A protein surface crowded with carboxylates poses an awkward problem for a binder. Charged groups give up water reluctantly, and here they sit among basic and nonpolar side chains on a set of strands and loops, so an approaching antibody meets very different chemistry within a short distance. The target is a bacterial DUF2283 domain-containing protein.

Target sequence: MQITYDREVDALYIRFLKATVTTREVAEGIAVDYAADGRVAGIEILDANKRLKDLEVLRHVVFEETGPDTSTPT

Starting antibody Fv: VH: EVQLEESGGGLVTPGGSLRLSCAASGYSISSYEHSWVRQTPEKRLEWVAFIDEDGDIISYPDTVKGRFTISRDDAKNTLYLQMSSLQSEDTAMYYCTREVQRRFEYWGRGTTLTVSS VL: QAVVTQESALTTSPGETVTLTCRSSTGAVTDSNKANWVQEKPDHLFTGLIGAMGKRMAGVPVRFSGSLIGGKAALTITGAQTEDEAIYFCALLYGTTWVFGGGTKLTVL

Backbone model:
């Protein structure tokens, strides 16, 4: 996963997969890029300072797996 | 200050070859996408090559595919367009342009290619 | 294959609102076409104005806006100024291929 912020255009991009995409604006200033198989390849947030209020959150990313672990052991 | 400077244009006979250069300054070319776009004598713009920030995605229109090759040298911060099998319809002003997420930003001032007998 | 069509010329006056359009031969312009607007001023001075999703590029005055209207891409200049006299190209993306329109010459009198 790659997160990029372009300071010149104030746009945030989250890339999960590098692929040729089709794009859909799902809300004002928020677009989703889809790969050919329908997987989400990326998310773009325009006017990120306005929409996220505080971009400092990007300097601290916490990944937590929550909820019950229902995986079956091999 | 972001700047793009094309060079290497000139006069070439049909069937000839030429390499254009695009020297970038004020940024690292490895952080952005780039395209070559040409303006014909009829004032039409034609896209001719694209390279992504990693060099993993490269594309061309059918009109130049197999004849034109985009490449880059990150150490020199320079993009290239190698052109071969040149024809009269390749006569144009060639521009290097920086893209970010499929948005054209900065353009160079262009370099002229003339293909003539 | 795809043909991108723009008005060849438009005339406006300072303070007026003008809208330039960009049509695709393949159908309605969508977000996947990543519509871009590029300005050409005298001595081959090209700059990106409006990028995909109507994003105004850095340093572009707020009077320029981009949208999708009636199946076309549109560039609207609200309160045109004399320095806006230029040629405006739209570009649409089809997969990995950019296709430019023929450009609109905007005259501001």
């Amino acid at each position: 996963m790659q997160i990029t912020y372009d300071r010149e255009v104030d746009a945030l991009y989250i890339r999960f997969l590098k692929a040729t995409v089709t794009t859909r604006e799902v809300a004002e200033g928020i677009a989703v890029d889809y790969a050919a198989d329908g997987r989400v390849a990326g998310i773009e947030i325009l006017d990120a300072n306005k929409r996220l209020k505080d971009l400092e959150v990007l300097r601290h990313v916490v990944f937590e797996e929550t909820g019950p672990d229902t995986s079956t052991p091999t | 200050e972001v700047q793009l400077e094309e060079s290497g244009g000139g006069l070439v006979t049909p069937g000839g070859s030429l390499r254009l250069s695009c020297a970038a300054s004020g940024y690292s070319i490895s952080s952005y996408e780039h395209s070559w776009v040409r303006q014909t004598p009829e004032k039409r713009l034609e896209w001719v090559a694209f390279i992504d920030e990693d060099g993993d995605i490269i594309s061309y229109p059918d009109t130049v595919k197999g004849r034109f090759t985009i490449s880059r040298d990150d150490a020199k911060n320079t993009l290239y367009l190698q052109m071969s099998s040149l024809q009269s319809e390749d006569t144009a002003m060639y521009y290097c342009t920086r893209e970010v997420q499929r948005r054209f930003e900065y353009w160079g001032r262009g370099t002229t290619l003339t293909v003539s007998s | 294959q795809a043909v991108v069509t723009q008005e060849s010329a438009l005339t406006t006056s300072p303070g007026e609102t003008v809208t330039l359009t960009c049509r695709s031969s393949t159908g309605a312009v969508t977000d996947s076409n990543k519509a871009n607007w590029v300005q050409e001023k005298p001595d081959h001075l090209f700059t990106g104005l409006i990028g995909a999703m109507g994003k105004r590029m850095a340093g572009v005055p707020v009077r320029f806006s981009g949208s999708l209207i009636g199946g076309k891409a549109a560039l609207t200049i609200t309160g045109a100024q004399t320095e806006d006299e230029a040629i405006y190209f739209c570009a649409l993306l089809y997969g990995t291929t950019w296709v430019f329109g023929g450009g609109t010459k905007l005259t501001v009198l």

Numbering runs sequentially along each chain, rather than following an antibody scheme. All structures and binding effects here are computed by a model, not measured.

In the starting design, heavy-chain CDR-H2 presents acidic residues to the target's Arg15 and Lys18, while CDR-H3 reaches its Asp6, Glu8, Tyr13 and Glu44. Light-chain CDR-L1 follows the target strand around Thr23, and CDR-L2 covers the target's Val9 and Leu46. This design is the first running best, and each mutant is built on and compared with the running best of the moment.

Light-chain Ala52→Ile, in CDR-L2, has a roughly neutral predicted effect. Alanine makes no steady contact, and isoleucine only grazes the target's Thr23, Glu44 and Leu46. Nearby, light-chain Met53 gains contact with the target's Gly29 and Ile30, and light-chain Asp31 with its Glu25, but light-chain Lys34 loses hold of its Thr23. The gains and losses may cancel, and the mutation is not kept.

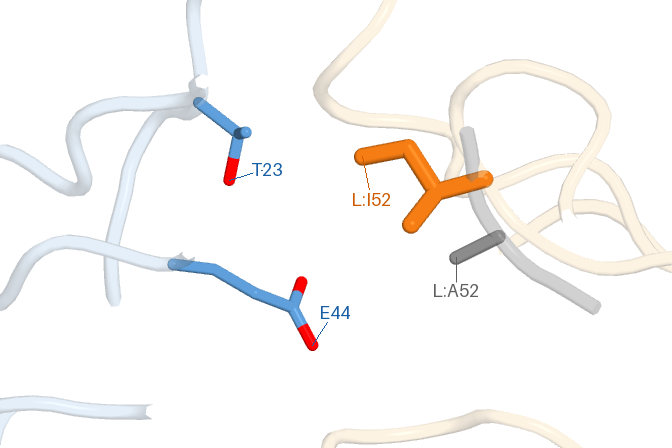
Light-chain Ala52→Ile near target Thr23 and Glu44, with the old side chain gray, the new one orange and target residues blue. Here and below, any dashes link polar atoms that lie close in one sampled model; the discussion ignores those that don't recur across predictions.

For light-chain Met53→Glu, the predicted effect is negative. Methionine lies against the target's Glu25 and Leu46, whereas the mutant cannot be placed reliably on the target. A carboxylate would probably repel the glutamate and make a poor neighbour for the leucine, so methionine stays.

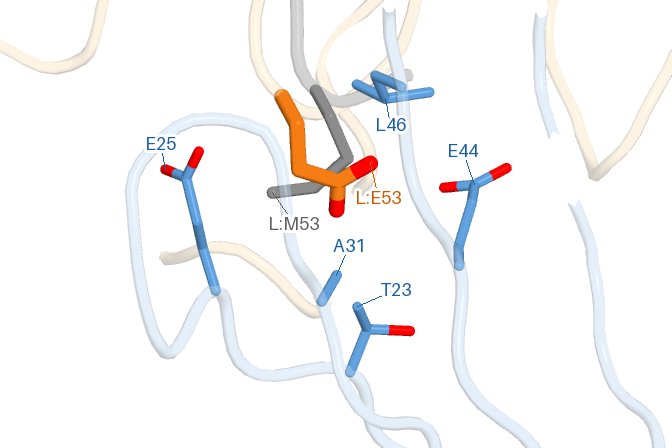
Light-chain Met53→Glu with target Thr23, Glu25, Ala31, Glu44 and Leu46.

Heavy-chain Arg103→Ser, in CDR-H3, also gives a negative predicted effect. Arginine forms a salt bridge with the target's Glu44, which a short, uncharged serine cannot reproduce. The mutant's binding geometry is uncertain, but leaving that carboxylate without a replacement partner is a plausible cost.

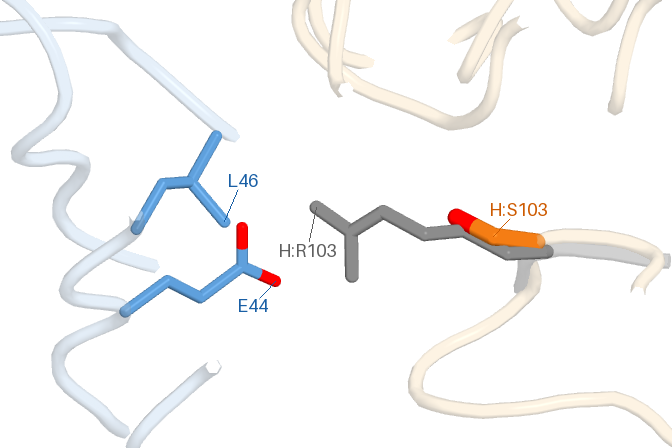
Heavy-chain Arg103→Ser beside target Glu44 and Leu46.

The predicted effect of heavy-chain Ile57→Thr + light-chain Asp31→Trp + light-chain Met57→Gly is negative. Originally, the isoleucine rests on the target's Lys18, the aspartate touches its Thr23 and hydrogen-bonds to its Glu25 backbone, and the methionine covers its Val9. The mutant trims nonpolar surface at both positions numbered 57 and puts a bulky ring into CDR-L1. With no dependable model of the complex, the blame cannot be divided.

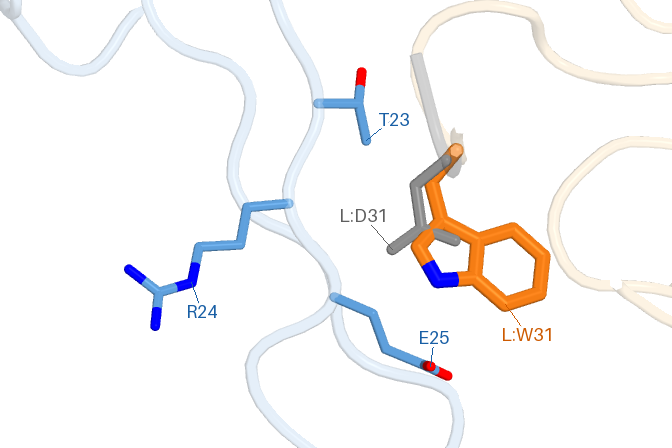
Light-chain Asp31→Trp with target Thr23, Arg24 and Glu25.

Heavy-chain Tyr32→Met + heavy-chain Arg103→Trp + light-chain Asp31→Val comes out with a negative predicted effect, again without a trustworthy arrangement. The tyrosine, in CDR-H1, only brushes the target's Asp6, but replacing the arginine removes its salt bridge to the target's Glu44. Valine eliminates the aspartate's like-charge encounter with the target's Glu25, yet has no side-chain group for hydrogen bonding. Any benefit is hidden within the combination, which is discarded.

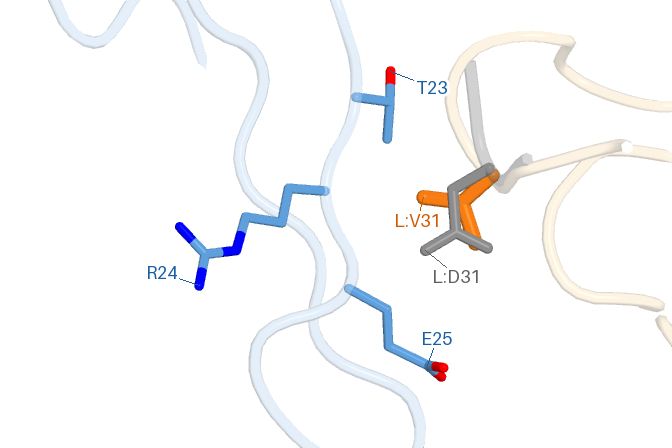
Light-chain Asp31→Val with target Thr23, Arg24 and Glu25.

With light-chain Ser32→Thr, in CDR-L1, the predicted effect is negligible. Both residues hydrogen-bond to the backbone of the target's Thr23, and threonine adds contact with its Thr22. The extra methyl group seems tolerated but unrewarded, and serine remains.

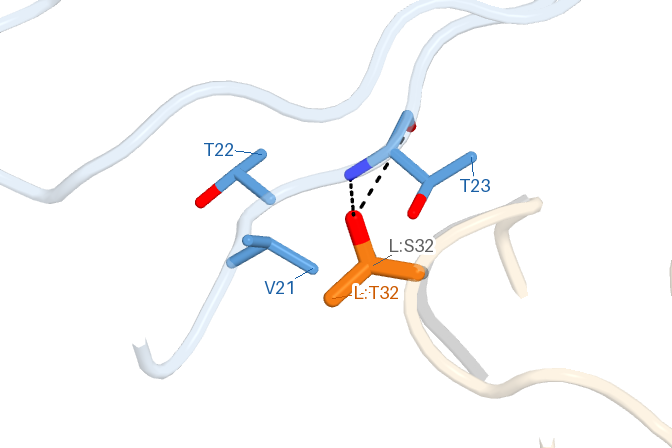
Light-chain Ser32→Thr alongside target Val21, Thr22 and Thr23.

Light-chain Thr97→Ser is likewise predicted to be neutral. Neither side chain at this CDR-L3 position touches the target consistently, so losing a methyl group presumably changes little. The starting design is still the running best.

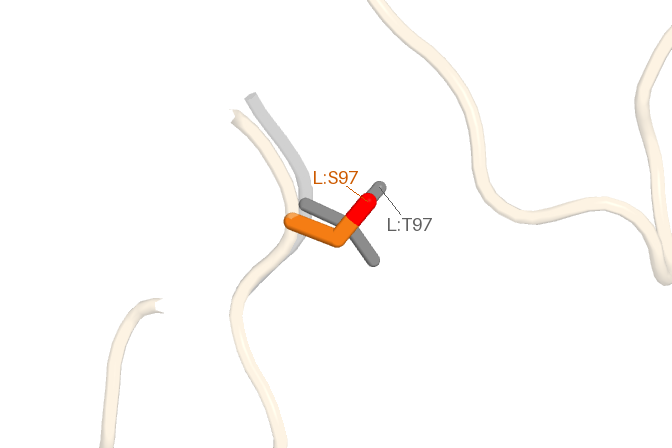
Light-chain Thr97→Ser, with no target residue close enough to draw.

Heavy-chain Ile57→Met, in CDR-H2, has a positive predicted effect. Isoleucine contacts the target's Lys18, and methionine keeps that contact while extending to its Ala19. A longer, unbranched side chain may follow this target loop more easily, and lysine's hydrocarbon stem offers nonpolar surface despite its charged tip. This mutant becomes the running best.

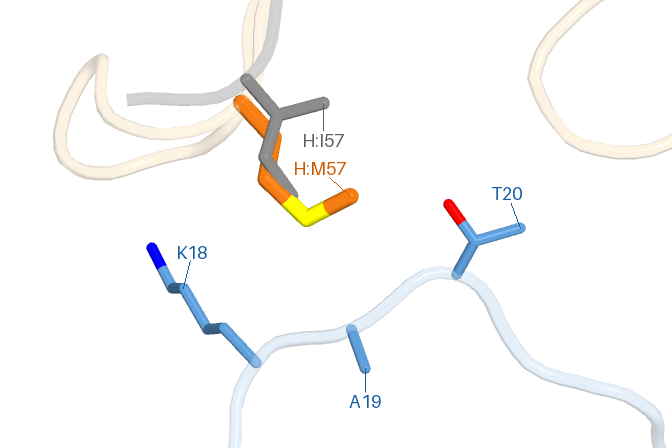
Heavy-chain Ile57→Met with target Lys18, Ala19 and Thr20.

For heavy-chain Arg103→Asn, the predicted effect is strongly negative. The salt bridge to the target's Glu44 is again given up, and no reliable complex emerges. Asparagine can donate hydrogen bonds, but it has neither arginine's reach nor its charge, so polarity alone appears to be an inadequate substitute.

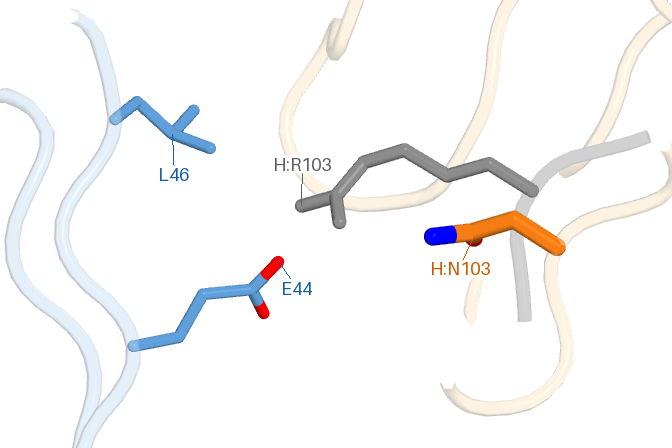
Heavy-chain Arg103→Asn beside target Glu44 and Leu46.

Heavy-chain Val100→Ile, in CDR-H3, makes essentially no predicted difference. Valine sits against the target's Asp6 and Val9 in the running best, while isoleucine retains only the Asp6 contact. The extra carbon finds nothing new, and valine is retained.

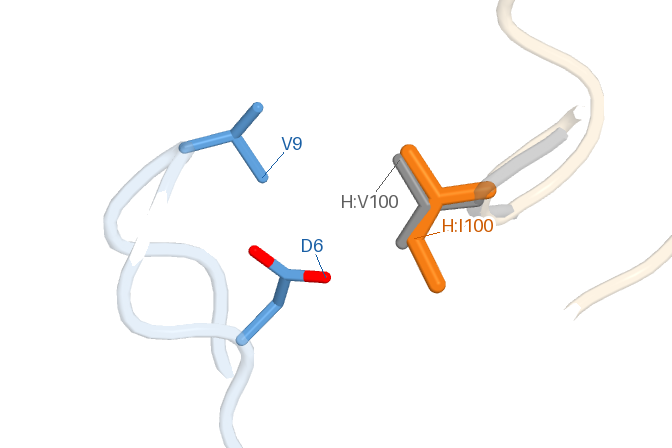
Heavy-chain Val100→Ile with target Asp6 and Val9.

The predicted effect of heavy-chain Glu105→Thr is strongly positive. This CDR-H3 glutamate lies close to the target's Asp6 and Glu8, crowding negative charges together. Threonine makes no lasting target contact, and light-chain Met57 even loses its contact with the target's Val9. The gain therefore most likely comes from relieving repulsion, a reminder that an interface can improve without adding a contact. The mutation joins heavy-chain Met57 in the running best.

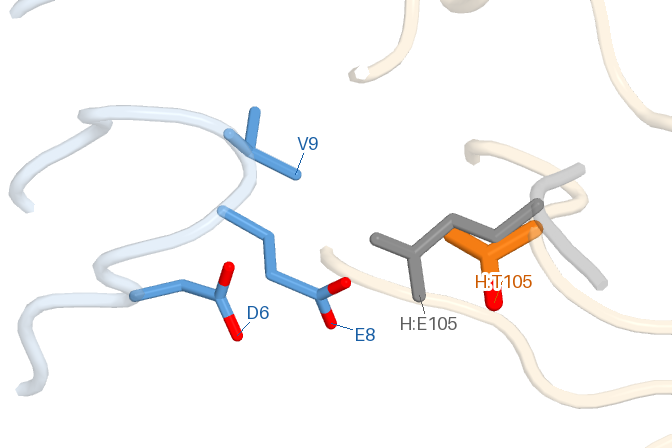
Heavy-chain Glu105→Thr near target Asp6, Glu8 and Val9.

Heavy-chain Gln101→Met + heavy-chain Arg103→Met + light-chain Ala52→Ile yields a positive predicted effect. Where glutamine meets just the target's Tyr13, heavy-chain Met101 spreads across its Ala11, Leu12, Tyr13 and Glu44. Heavy-chain Met103 gives up the salt bridge and skims the target's Val9, Ala11 and Leu46, while light-chain Ile52 settles against that same leucine. Heavy-chain Tyr32 also closes on the target's Asp6, although heavy-chain Met57 loosens from its Lys18.

Notably, light-chain Lys34 now forms a salt bridge with the target's Glu44. That replacement partner, together with broader nonpolar coverage, may explain why the arginine is dispensable here. No single mutation can take the credit, and the isoleucine alone was neutral in the starting design. All three enter the running best.

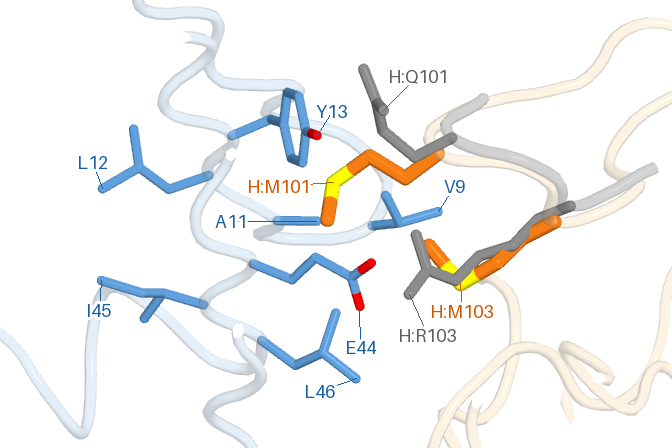
Heavy-chain Gln101→Met + Arg103→Met with target Val9, Ala11, Leu12, Tyr13, Glu44 and Leu46.

Heavy-chain Met57→Ile + heavy-chain Met101→Arg + light-chain Ile52→Ala has a large negative predicted effect. The restored isoleucine regains contact with the target's Lys18, but the restored alanine hardly reaches its Leu46. Arginine hydrogen-bonds to the target's Tyr13 and pairs with its Asp33, while approaching its like-charged Arg15 and abandoning methionine's contacts with Ala11, Leu12 and Glu44. Light-chain Lys34 loses its own bridge to the target's Asp33 and its hydrogen bond to Thr23. The new salt bridge may merely displace an existing one, though the mutations cannot be judged separately. None is kept.

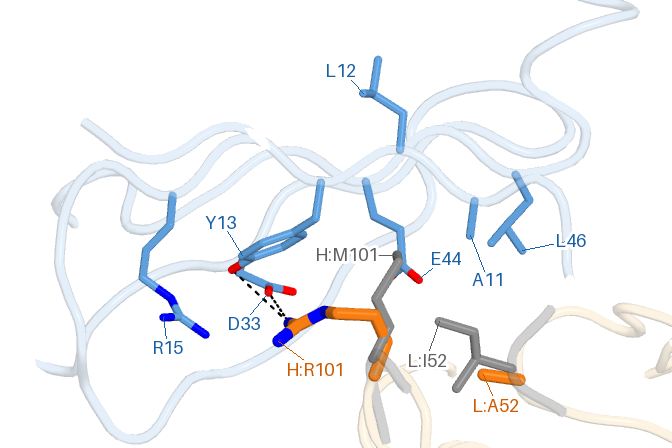
Heavy-chain Met101→Arg + light-chain Ile52→Ala with target Ala11, Tyr13, Arg15, Asp33, Glu44 and Leu46.

Light-chain Ala58→Ile, in CDR-L2, is about neutral in its predicted effect. Alanine touches the target's Glu8, and isoleucine reaches its Val9 as well. The added contact brings no clear advantage, so the running best keeps alanine.

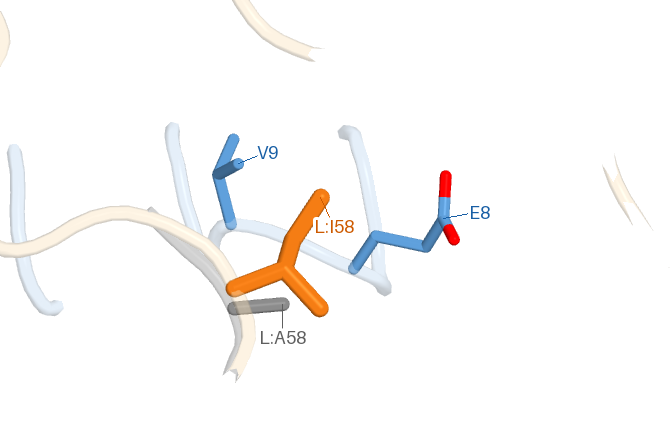
Light-chain Ala58→Ile with target Glu8 and Val9.

For light-chain Ile52→Leu, the predicted effect is sharply negative. Isoleucine rests against the target's Leu46, whereas its isomer makes only glancing contact with Thr23, Glu44 and Leu46. Light-chain Lys34 also lets go of the target's Thr23, but that happened in the neutral Ala52→Ile mutant too, so the contacts do not fully explain the size of the drop. Branching geometry probably matters in the present surroundings, and isoleucine stays.

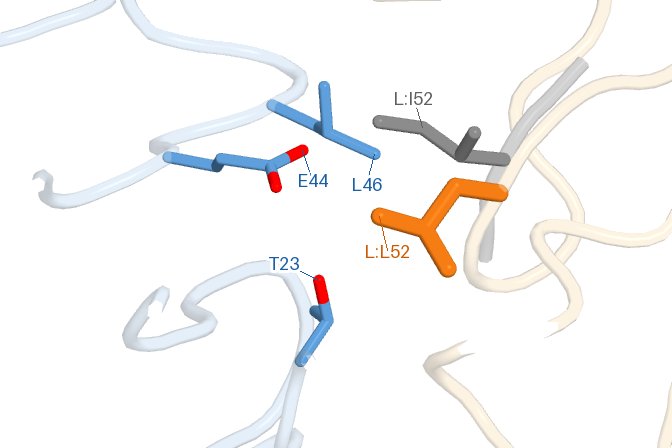
Light-chain Ile52→Leu with target Thr23, Glu44 and Leu46.

Light-chain Ser32→His + light-chain Ile52→Val + light-chain Lys55→Pro produces a strongly negative predicted effect. Histidine preserves the hydrogen bond to the target's Thr23 backbone and adds contact with its Thr22 and Arg24. Valine, however, falls short of the target's Leu46. Proline still touches that leucine but forfeits lysine's salt bridge to the target's Asp47 and its grip on the backbone and side chain of Val9. Heavy-chain Asp56 also loses its bridge to the target's Lys18. These losses plausibly outweigh the gains, although their individual shares are unknown.

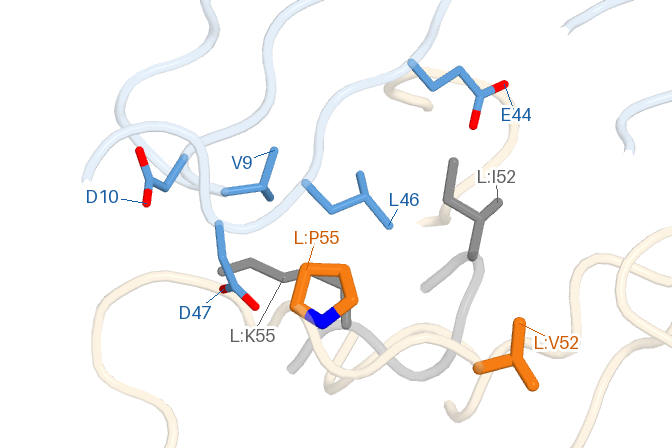
Light-chain Lys55→Pro + Ile52→Val with target Val9, Asp10, Glu44, Leu46 and Asp47.

The overall best design carries heavy-chain Ile57→Met + Gln101→Met + Arg103→Met + Glu105→Thr, together with light-chain Ala52→Ile. Its predicted binding is far better than the starting design's, and its interface is modelled with confidence.

Final sequence: VH: EVQLEESGGGLVTPGGSLRLSCAASGYSISSYEHSWVRQTPEKRLEWVAFIDEDGDMISYPDTVKGRFTISRDDAKNTLYLQMSSLQSEDTAMYYCTREVMRMFTYWGRGTTLTVSS VL: QAVVTQESALTTSPGETVTLTCRSSTGAVTDSNKANWVQEKPDHLFTGLIGIMGKRMAGVPVRFSGSLIGGKAALTITGAQTEDEAIYFCALLYGTTWVFGGGTKLTVL

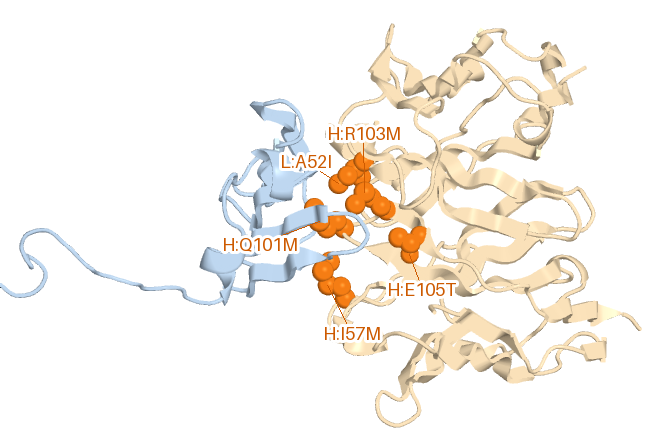
The final complex, with the target pale blue, the binder pale orange and side chains that differ from the start as orange spheres.

For this target, the predictions favor nonpolar coverage framed by matched charges. Heavy-chain Met101 spans the target strand from Ala11 to Tyr13, with heavy-chain Val100 on the target's Val9 and light-chain Ile52 and Met53 on its Leu46. Flexible methionine is also preferred at heavy-chain 57, and a small hydroxyl side chain suffices at light-chain 32.

Around these, the favored design keeps heavy-chain Asp52, Asp54 and Asp56 facing the target's Lys18, and heavy-chain Glu53 facing its Arg15, although these pairings are not tested individually. The target's acids receive positive partners: heavy-chain Arg98 for Glu8, light-chain Lys55 for Asp47, and light-chain Lys34 for Asp33 and Glu44. Heavy-chain Tyr32 and Tyr106 add hydrogen bonds to its Asp6 and Glu8.

The predictions argue against glutamate at heavy-chain 105 or light-chain 53, short polar replacements at heavy-chain 103, and leucine in place of light-chain Ile52. The clearest single gain comes from putting an uncharged residue at heavy-chain 105, next to the target's acidic Asp6 and Glu8.